Mutating a nanobody against a Veillonella phage baseplate plug family protein

The target was a phage baseplate plug family protein from Veillonella, or possibly one domain of it: MYQIELADANDFVTKVTLDGDIYYLHFAWSGTMWTLDVRDSNNIDIVRGIAVRANYPLLLPYSRLLPLKGQLLVIINAKDLDITRSDFVEGRAKLVYMTAEEVEAIATSIS

The starting nanobody, numbered sequentially along its chain, was: DVQLVESGGGLVQPGGSLRLSCAASESISDIFFMAWYRQGPGEQRELVAVIADGGGAYYADSVKGRFTISRDNAKNMVYLLMSNLRPEDTAVYYCNRLGFDPWGQGTQVTVSS

Structure prediction before any mutation:
Amino acid sequence: MYQIELADANDFVTKVTLDGDIYYLHFAWSGTMWTLDVRDSNNIDIVRGIAVRANYPLLLPYSRLLPLKGQLLVIINAKDLDITRSDFVEGRAKLVYMTAEEVEAIATSIS
Amino acid sequence: DVQLVESGGGLVQPGGSLRLSCAASESISDIFFMAWYRQGPGEQRELVAVIADGGGAYYADSVKGRFTISRDNAKNMVYLLMSNLRPEDTAVYYCNRLGFDPWGQGTQVTVSS
């Protein structure tokens, strides 16, 4: 598994390699929550408007639309699971990609 | 910040066993992921094993089948049982909250004949 770095901005796109393929992740702060769009290697939207929630497999509802076999997780290793605008920059939250093998190994703890 | 203190390292012969311990300064019951990392001389720190609160565990391929991660939430302890040790397992081993600060000092494991 590996961490995806978020920018200190209200709206940004970051290039990532997931399962060996290039994707673009568009993050936007709505004023109350982070949202995520997943784009293909040509920067074309595949899925839009994913609500960014802690300790939840963000791609699970969209598995039929994406060729990805892994999962994106926001991890907050604390009691308070609410994500603020600054939590990623301040290191309270981490965005992590977990491969399918990793998810399978620990699935009973995530679900 | 949760302080983490690693112990149980030492010098062991190839094929030997060692059990590492990690004491947390606060309750780990609310910490969903706990992990062990290691860093060899001149190398970057690498993930060795992860355990989730529910007990599901993931291992790096290099240690799979030889190492066992466990946690005892009642005692605020995380463990790494290392078996069939090899010279390439020589490293400083760190207990951590899956890459969150702070990091402990680590415990040295040396596998040598």

Every structure and binding outcome here was computed, and none was measured.

The first variant carried Gly55Glu in the binder's CDR2, where the glycine had only grazed target Ser109. The predicted takeaway was that binding deteriorated, so the parent sequence stayed. The variant could not be placed reliably on the target, leaving no contacts to interpret. Glycine allows backbone angles that other residues resist, and the loop may have needed that freedom.

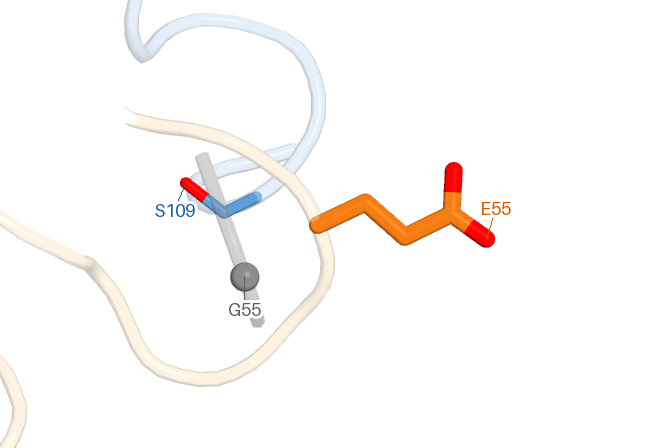
Gly55Glu near target Ser109, with the old side chain in gray, the new one in orange and target residues in blue. In every panel, a dashed line is a polar contact in that particular model; the discussion ignores those that don't recur across predictions.

The binder was next changed by Asp53Ser + Gly55Trp, at two CDR2 residues that both lay at the edge of contact with target Ser109. What followed was a predicted impairment, and the pair was dropped. Again the binding pose was uncertain. A second side chain at position 55 had fared poorly, although the loss of the aspartate could also have contributed.

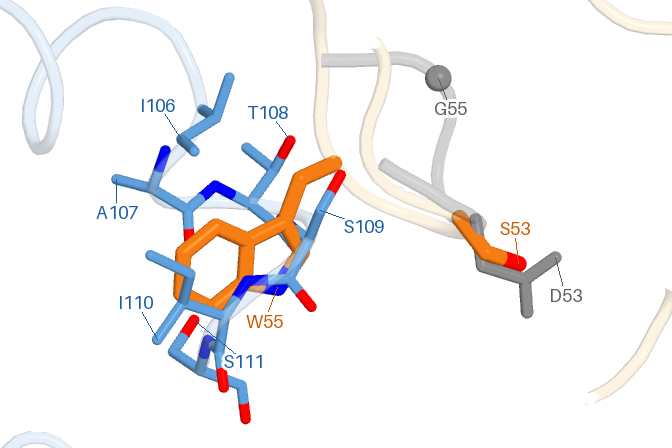
Asp53Ser + Gly55Trp, laid onto the earlier design's pose, beside target residues Ile106 through Ser111.

Asp30Val replaced a CDR1 aspartate that rested against target Lys79 and formed a salt bridge with it. Computed against the parent sequence, binding was flat, and the mutation was not kept. Valine still touched the lysine but could not pair with its charge. Elsewhere, binder Asp61 no longer sat close to the like-charged target Glu101. Either the salt bridge was worth little or that relief offset its loss.

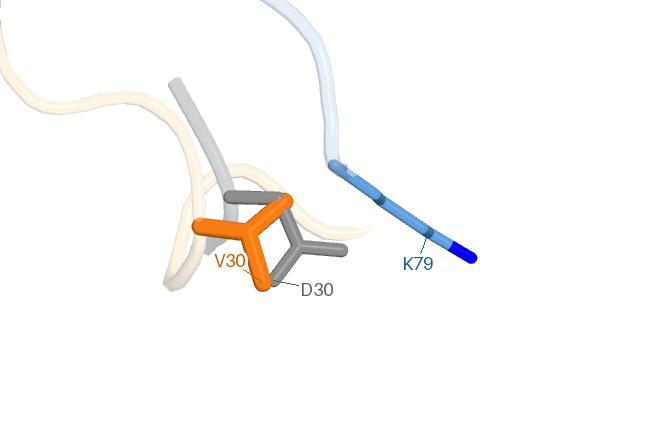
Asp30Val beside target Lys79.

Gly54Ser added a small polar side chain to CDR2, where the glycine had brushed target Ser109. In the modelled complex, this variant bound more favorably and became the parent sequence. Ser54 lay against Ile110 in the target's C-terminal helix, and binder Phe33 gained contact with target Met98. The serine may have filled a little space or steadied a glycine-rich loop.

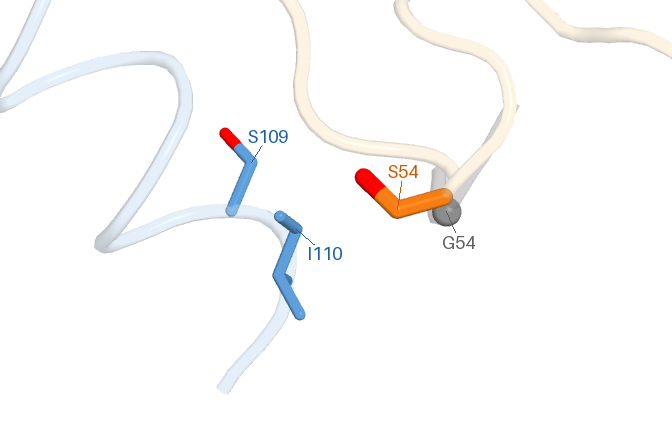
Gly54Ser with target Ser109 and Ile110.

Tyr58Lys + Phe100Trp altered two of the binder's aromatic residues. Tyr58 in CDR2 had lain along target Glu102, Ala105 and Ile106, while Phe100 in CDR3 had sat against target Ile75 and Lys94. The prediction was that binding deteriorated sharply, and both were discarded. No trustworthy pose emerged. Lysine offered a charge complementary to the nearby glutamates but gave up a flat ring, and tryptophan may have been too large. Their effects could not be separated.

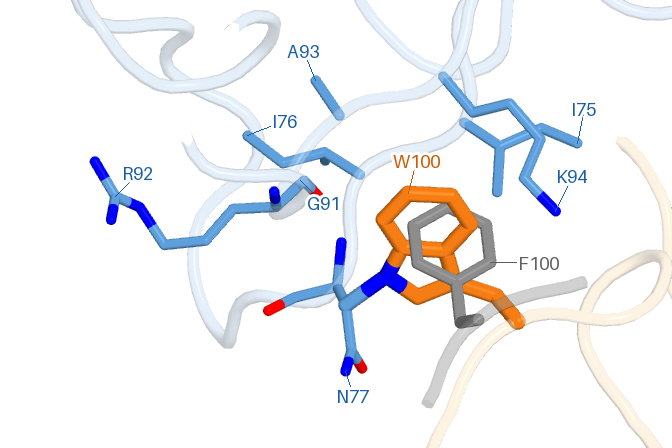
Phe100Trp among target Ile75 to Asn77 and Gly91 to Lys94.

Arg97Ser shortened a CDR3 residue that had been linked to target Asn77 by a backbone hydrogen bond. A large predicted enhancement followed, and this variant became the parent sequence. Ser97 also hydrogen-bonded to Asn77, while in CDR1, Asp30 reached target Ala78 and Phe32 reached target Ile75. Removing a long, charged side chain probably let the neighboring loop settle closer to the target while preserving a polar link.

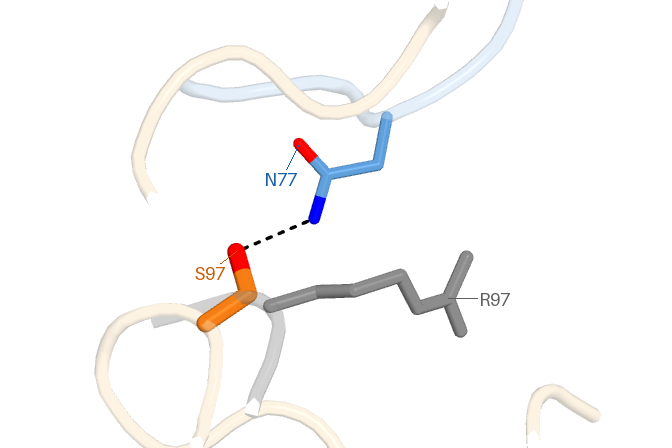
Arg97Ser beside target Asn77.

Asp30Ser + Gly55Phe combined a change in CDR1, where the aspartate touched target Ala78 and Lys79, with one at the CDR2 glycine that skimmed target Ser109. The computed outcome was strongly negative for binding, and the parent sequence was retained. The model found no dependable placement. Because position 30 had tolerated valine, and every replacement of Gly55 had appeared in a poorer variant, the phenylalanine was the likelier cause, though it was not tested alone.

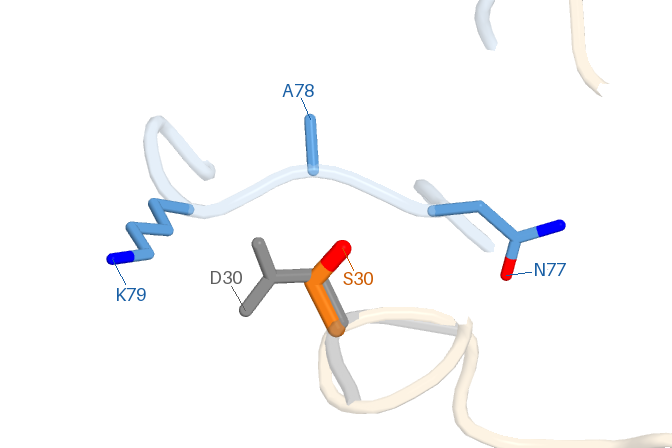
Asp30Ser, laid onto the earlier design's pose, near target Asn77, Ala78 and Lys79.

Leu98Asp put a carboxylate in place of the CDR3 leucine that leaned on target Met1. In the model, the variant bound far less favorably than the parent sequence and was rejected. Its position on the target was unresolved. A charged group is costly to strip of water and gains little beside a methionine side chain, which plausibly explained the result.

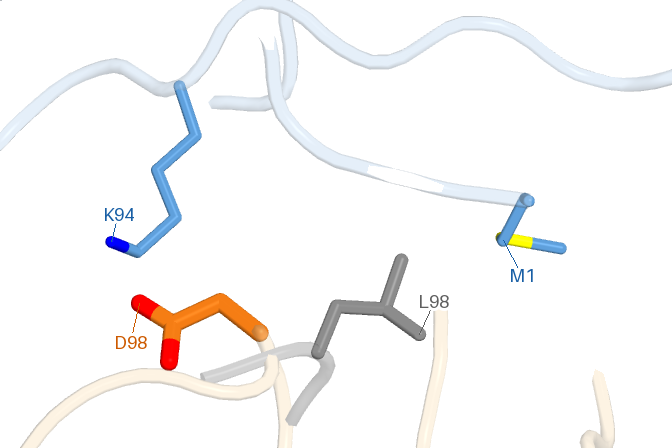
Leu98Asp, laid onto the earlier design's pose, near target Met1 and Lys94.

Phe33Ile + Ser97Thr introduced two beta-branched residues. Binder Phe33 had bridged target Ile75, Met98 and Ile106, and binder Ser97 had hydrogen-bonded to target Asn77. The predicted takeaway was weaker binding, so neither was adopted. Ile33 only grazed the ring's former partners, Thr97 lost the hydrogen bond, and binder Tyr58 lost target Ile106. A new main-chain hydrogen bond between binder Asp30 and target Ala78 evidently did not compensate. Isoleucine seemed too short to span the hydrophobic patch, but either mutation could have been responsible.

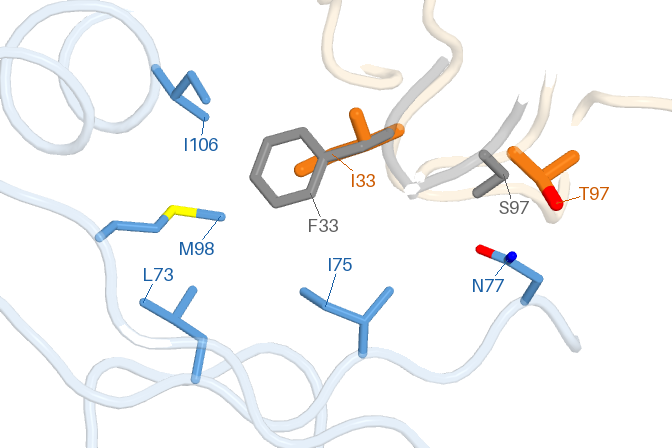
Phe33Ile + Ser97Thr with target Leu73, Ile75, Asn77, Met98 and Ile106.

Leu98Phe enlarged the binder's hydrophobic partner for target Met1. Predicted binding was impaired, and leucine stayed. The ring kept Met1 and added target Ile75 and Val96, and binder Phe100 picked up target Asn77. However, binder Ser97 lost its hydrogen bond to Asn77, and binder Tyr58 lost target Glu101. The extra bulk apparently made local contacts at the expense of the wider fit. Taken with the aspartate result, this suggested that the site wanted a nonpolar residue of moderate size.

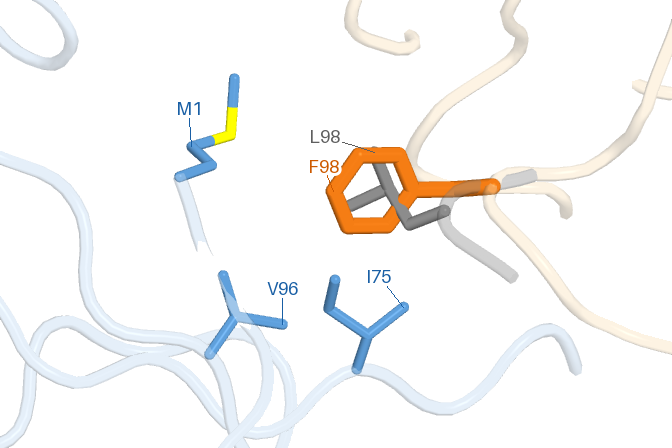
Leu98Phe with target Met1, Ile75 and Val96.

Phe32Leu + Ala57His changed CDR1 and CDR2 together. Phe32 had touched target Asn55 and Ile75 and made a backbone hydrogen bond to target Asn77, while Ala57 made one to target Ser109. The computed outcome was positive for binding, and both mutations entered the parent sequence. Leu32 preserved the phenylalanine's contacts, and His57 kept its hydrogen bond while also lying against Ser109. Binder Asp30 regained its salt bridge with target Lys79, although binder Phe33 lost target Ile106. The histidine's added surface or an easier fit for leucine could have helped, but neither was isolated.

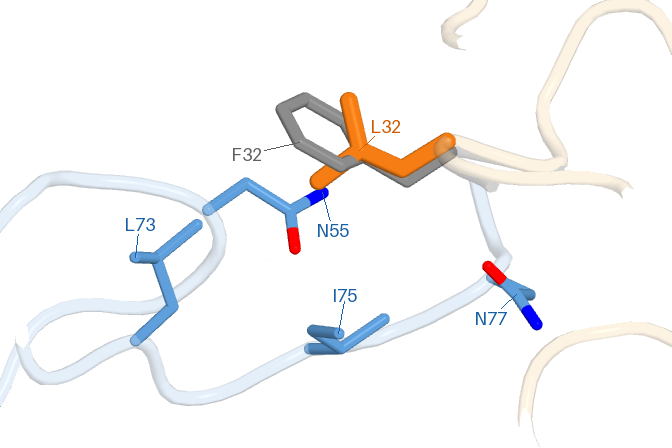
Phe32Leu with target Asn55, Leu73, Ile75 and Asn77.

Ser97Thr + Phe100Leu acted on CDR3, where the serine hydrogen-bonded to target Asn77 and the phenylalanine nestled against target Ile75, Ala93 and Lys94. The modelled variant bound much less favorably and was set aside. Thr97 again failed to make the hydrogen bond. Leu100 kept the ring's partners and added target Ile76 and Asn77, yet binder Asp30 lost target Ala78 and Lys79 altogether. This looked like a shift of the binder on the target, to which both mutations may have contributed.

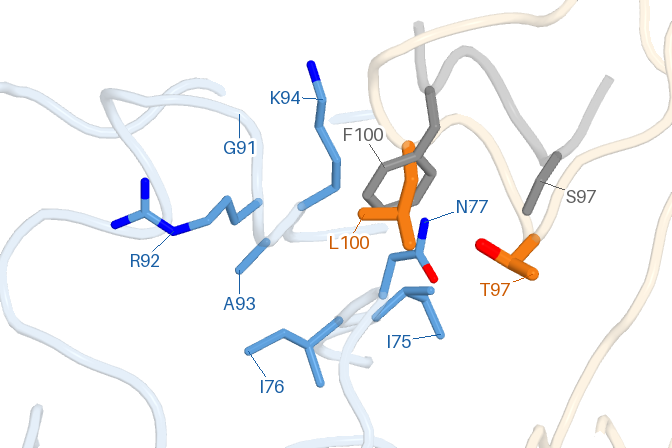
Ser97Thr + Phe100Leu among target Ile75 to Asn77 and Gly91 to Lys94.

Phe100Tyr added just a hydroxyl to the binder ring that contacted target Ile75, Ala93 and Lys94. Predicted binding deteriorated greatly, and the parent sequence stood. Tyr100 left those partners for target Ile76 and Asn77, hydrogen-bonding to the latter's backbone. Binder Val2 also reached Asn77 and binder Phe33 recovered target Ile106, but binder Asp30 came away from target Ala78 and Lys79. The original site probably had no room or polar partner for the hydroxyl, and the new hydrogen bond belonged to a poorer arrangement.

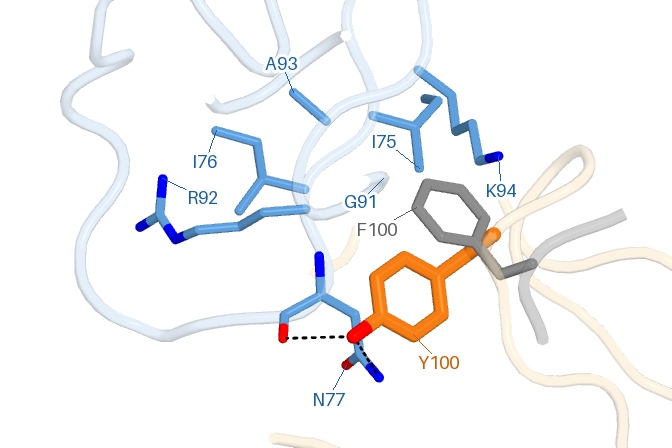
Phe100Tyr among target Ile75 to Asn77 and Gly91 to Lys94.

Phe100Val swapped that same ring, with its contacts to target Ile75, Ala93 and Lys94, for a small aliphatic group. A predicted impairment followed, and the mutation was dropped. Val100 held Ile75 and Lys94 but traded Ala93 for target Ile76 and Asn77. Binder Asp30 again lost its partners, while binder Val2, Glu26 and Leu47 met target Asn77, Lys79 and Met1, respectively. Hydrophobicity alone seemed insufficient here, and the shape of phenylalanine may have held the binder in register.

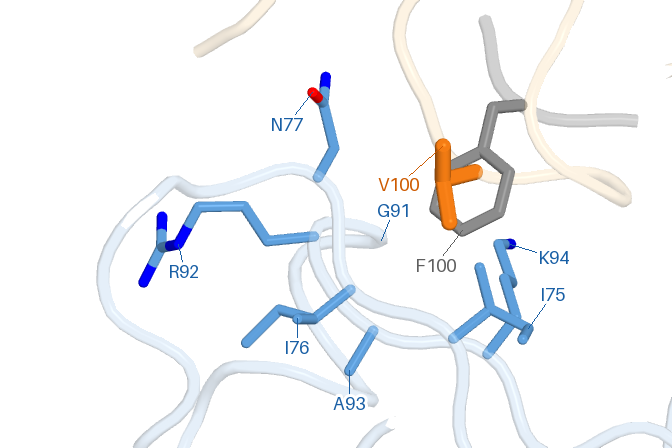
Phe100Val among target Ile75 to Asn77 and Gly91 to Lys94.

Ser97Gln lengthened the binder's hydrogen-bonding partner for target Asn77. Computed binding was level with the parent sequence, which kept its serine. Gln97 maintained the hydrogen bond, so small size was not essential. The position appeared to suit an uncharged polar residue able to reach Asn77, whereas arginine brought charge and threonine's branch may have spoiled the geometry.

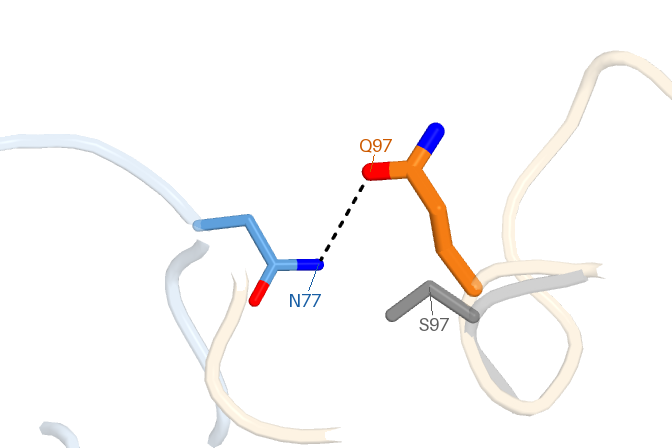
Ser97Gln beside target Asn77.

Ser54Arg placed a long, charged side chain in CDR2, where the serine by then only brushed target Ile110. In the model, the variant bound about as favorably as the parent sequence and was not carried forward. Arginine made the same faint contact. Since two such different residues were equivalent, the earlier gain over glycine may have owed more to loop conformation than to a specific side-chain interaction.

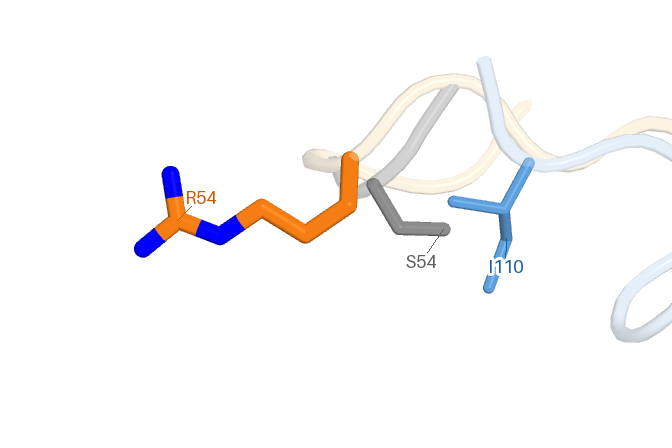
Ser54Arg beside target Ile110.

Gly56Leu added bulk at a CDR2 glycine lying lightly against target Ile106, Ser109 and Ile110. The predicted takeaway was a steep fall in binding, and glycine was retained. Leu56 met Ile106, as did binder Phe33 and Val50, and binder Leu32 reached Ile110. Meanwhile, Leu32 lost target Ile75, Val50 lost target Met1, and the salt bridge from binder Asp30 to target Lys79 broke. The leucine seemed to tip the binder toward the helix and away from the rest of the site.

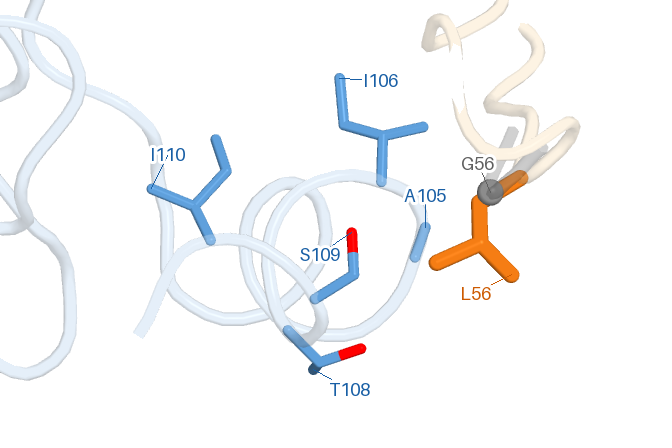
Gly56Leu with target Ala105, Ile106, Thr108, Ser109 and Ile110.

Gly99Ala + Phe100Tyr changed adjacent CDR3 residues, a glycine that grazed target Lys94 and the phenylalanine seated against target Ile75, Ala93 and Lys94. Predicted binding was severely impaired, and the pair was rejected. Ala99 made only marginal contact with target Asn77 and Lys94, Tyr100 found no consistent partner, and binder Asp30 lost its salt bridge. Tyrosine alone had already caused a large predicted loss, so the alanine offered no rescue, and its own effect remained unclear.

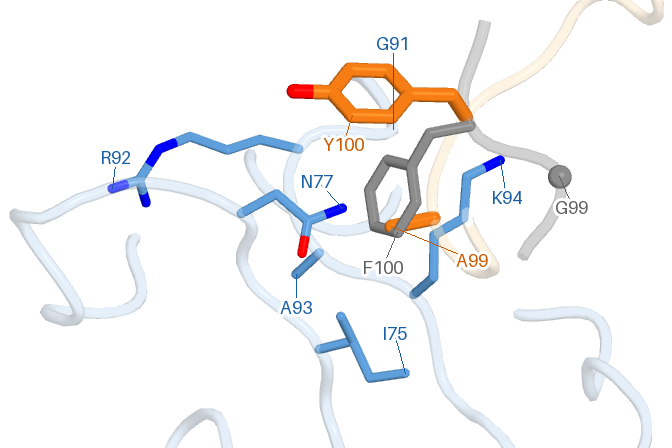
Gly99Ala + Phe100Tyr with target Ile75, Asn77 and Gly91 to Lys94.

Tyr58Phe removed the hydroxyl from the CDR2 ring lying along target Glu101, Glu102, Ala105 and Ile106. The computed outcome was flat for binding, and the parent sequence was unchanged. Phe58 kept all the same partners, suggesting that the ring did the work against this helix and the hydroxyl was dispensable.

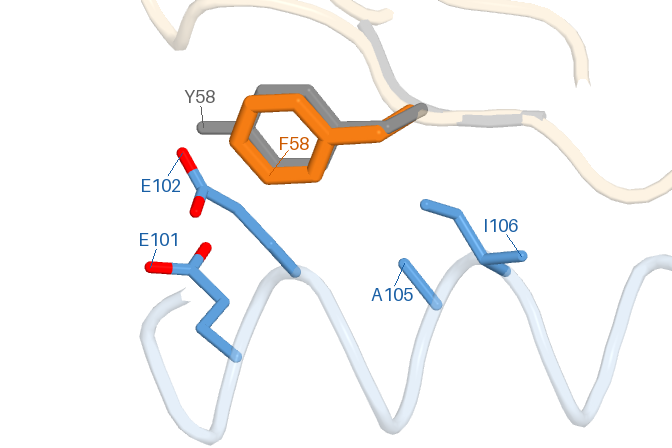
Tyr58Phe with target Glu101, Glu102, Ala105 and Ile106.

The best design overall carried Phe32Leu + Gly54Ser + Ala57His + Arg97Ser. It was predicted to bind far better than the starting nanobody, with a confidently modelled interface, and its sequence was: DVQLVESGGGLVQPGGSLRLSCAASESISDILFMAWYRQGPGEQRELVAVIADSGGHYYADSVKGRFTISRDNAKNMVYLLMSNLRPEDTAVYYCNSLGFDPWGQGTQVTVSS

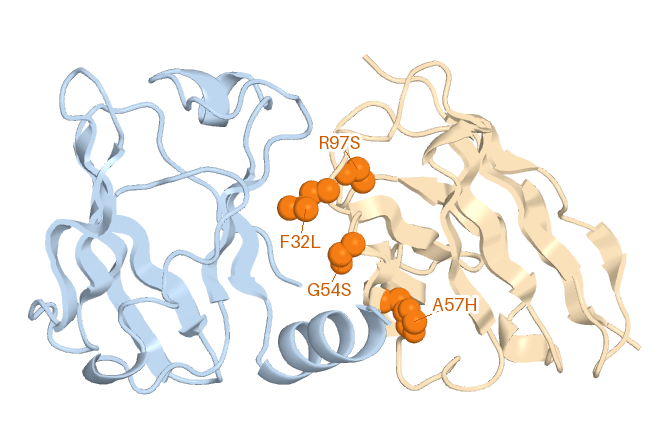
The whole final complex, with the target in pale blue, the binder in pale orange and the side chains that differ from the start as orange spheres.

The predictions favored a binder that covered the target's nonpolar strand surface while hydrogen-bonding to target Asn77. In CDR3, that meant phenylalanine at 100 against target Ile75, Ala93 and Lys94, leucine at 98 against target Met1, and serine or glutamine at 97 for Asn77. In CDR1, Leu32 supplied a backbone hydrogen bond to Asn77, and Phe33 covered target Leu73, Ile75 and Met98. Along the target helix, the models favored an aromatic ring at binder position 58 and glycines at 55 and 56, with His57 against target Ser109 and either serine or arginine at 54. Binder Asp30 and Lys64 paired with target Lys79 and Glu101, although the former salt bridge was dispensable in an early variant and the latter was never tested.

The predictions disfavored bulky side chains at binder positions 55 and 56, arginine at 97, a carboxylate or ring at 98, and every replacement tried at 100. Threonine at 97 was also suspect, though only seen in combination. Several poorer variants gained local contacts while losing others across the site, so the models favored mutations that left the overall fit intact.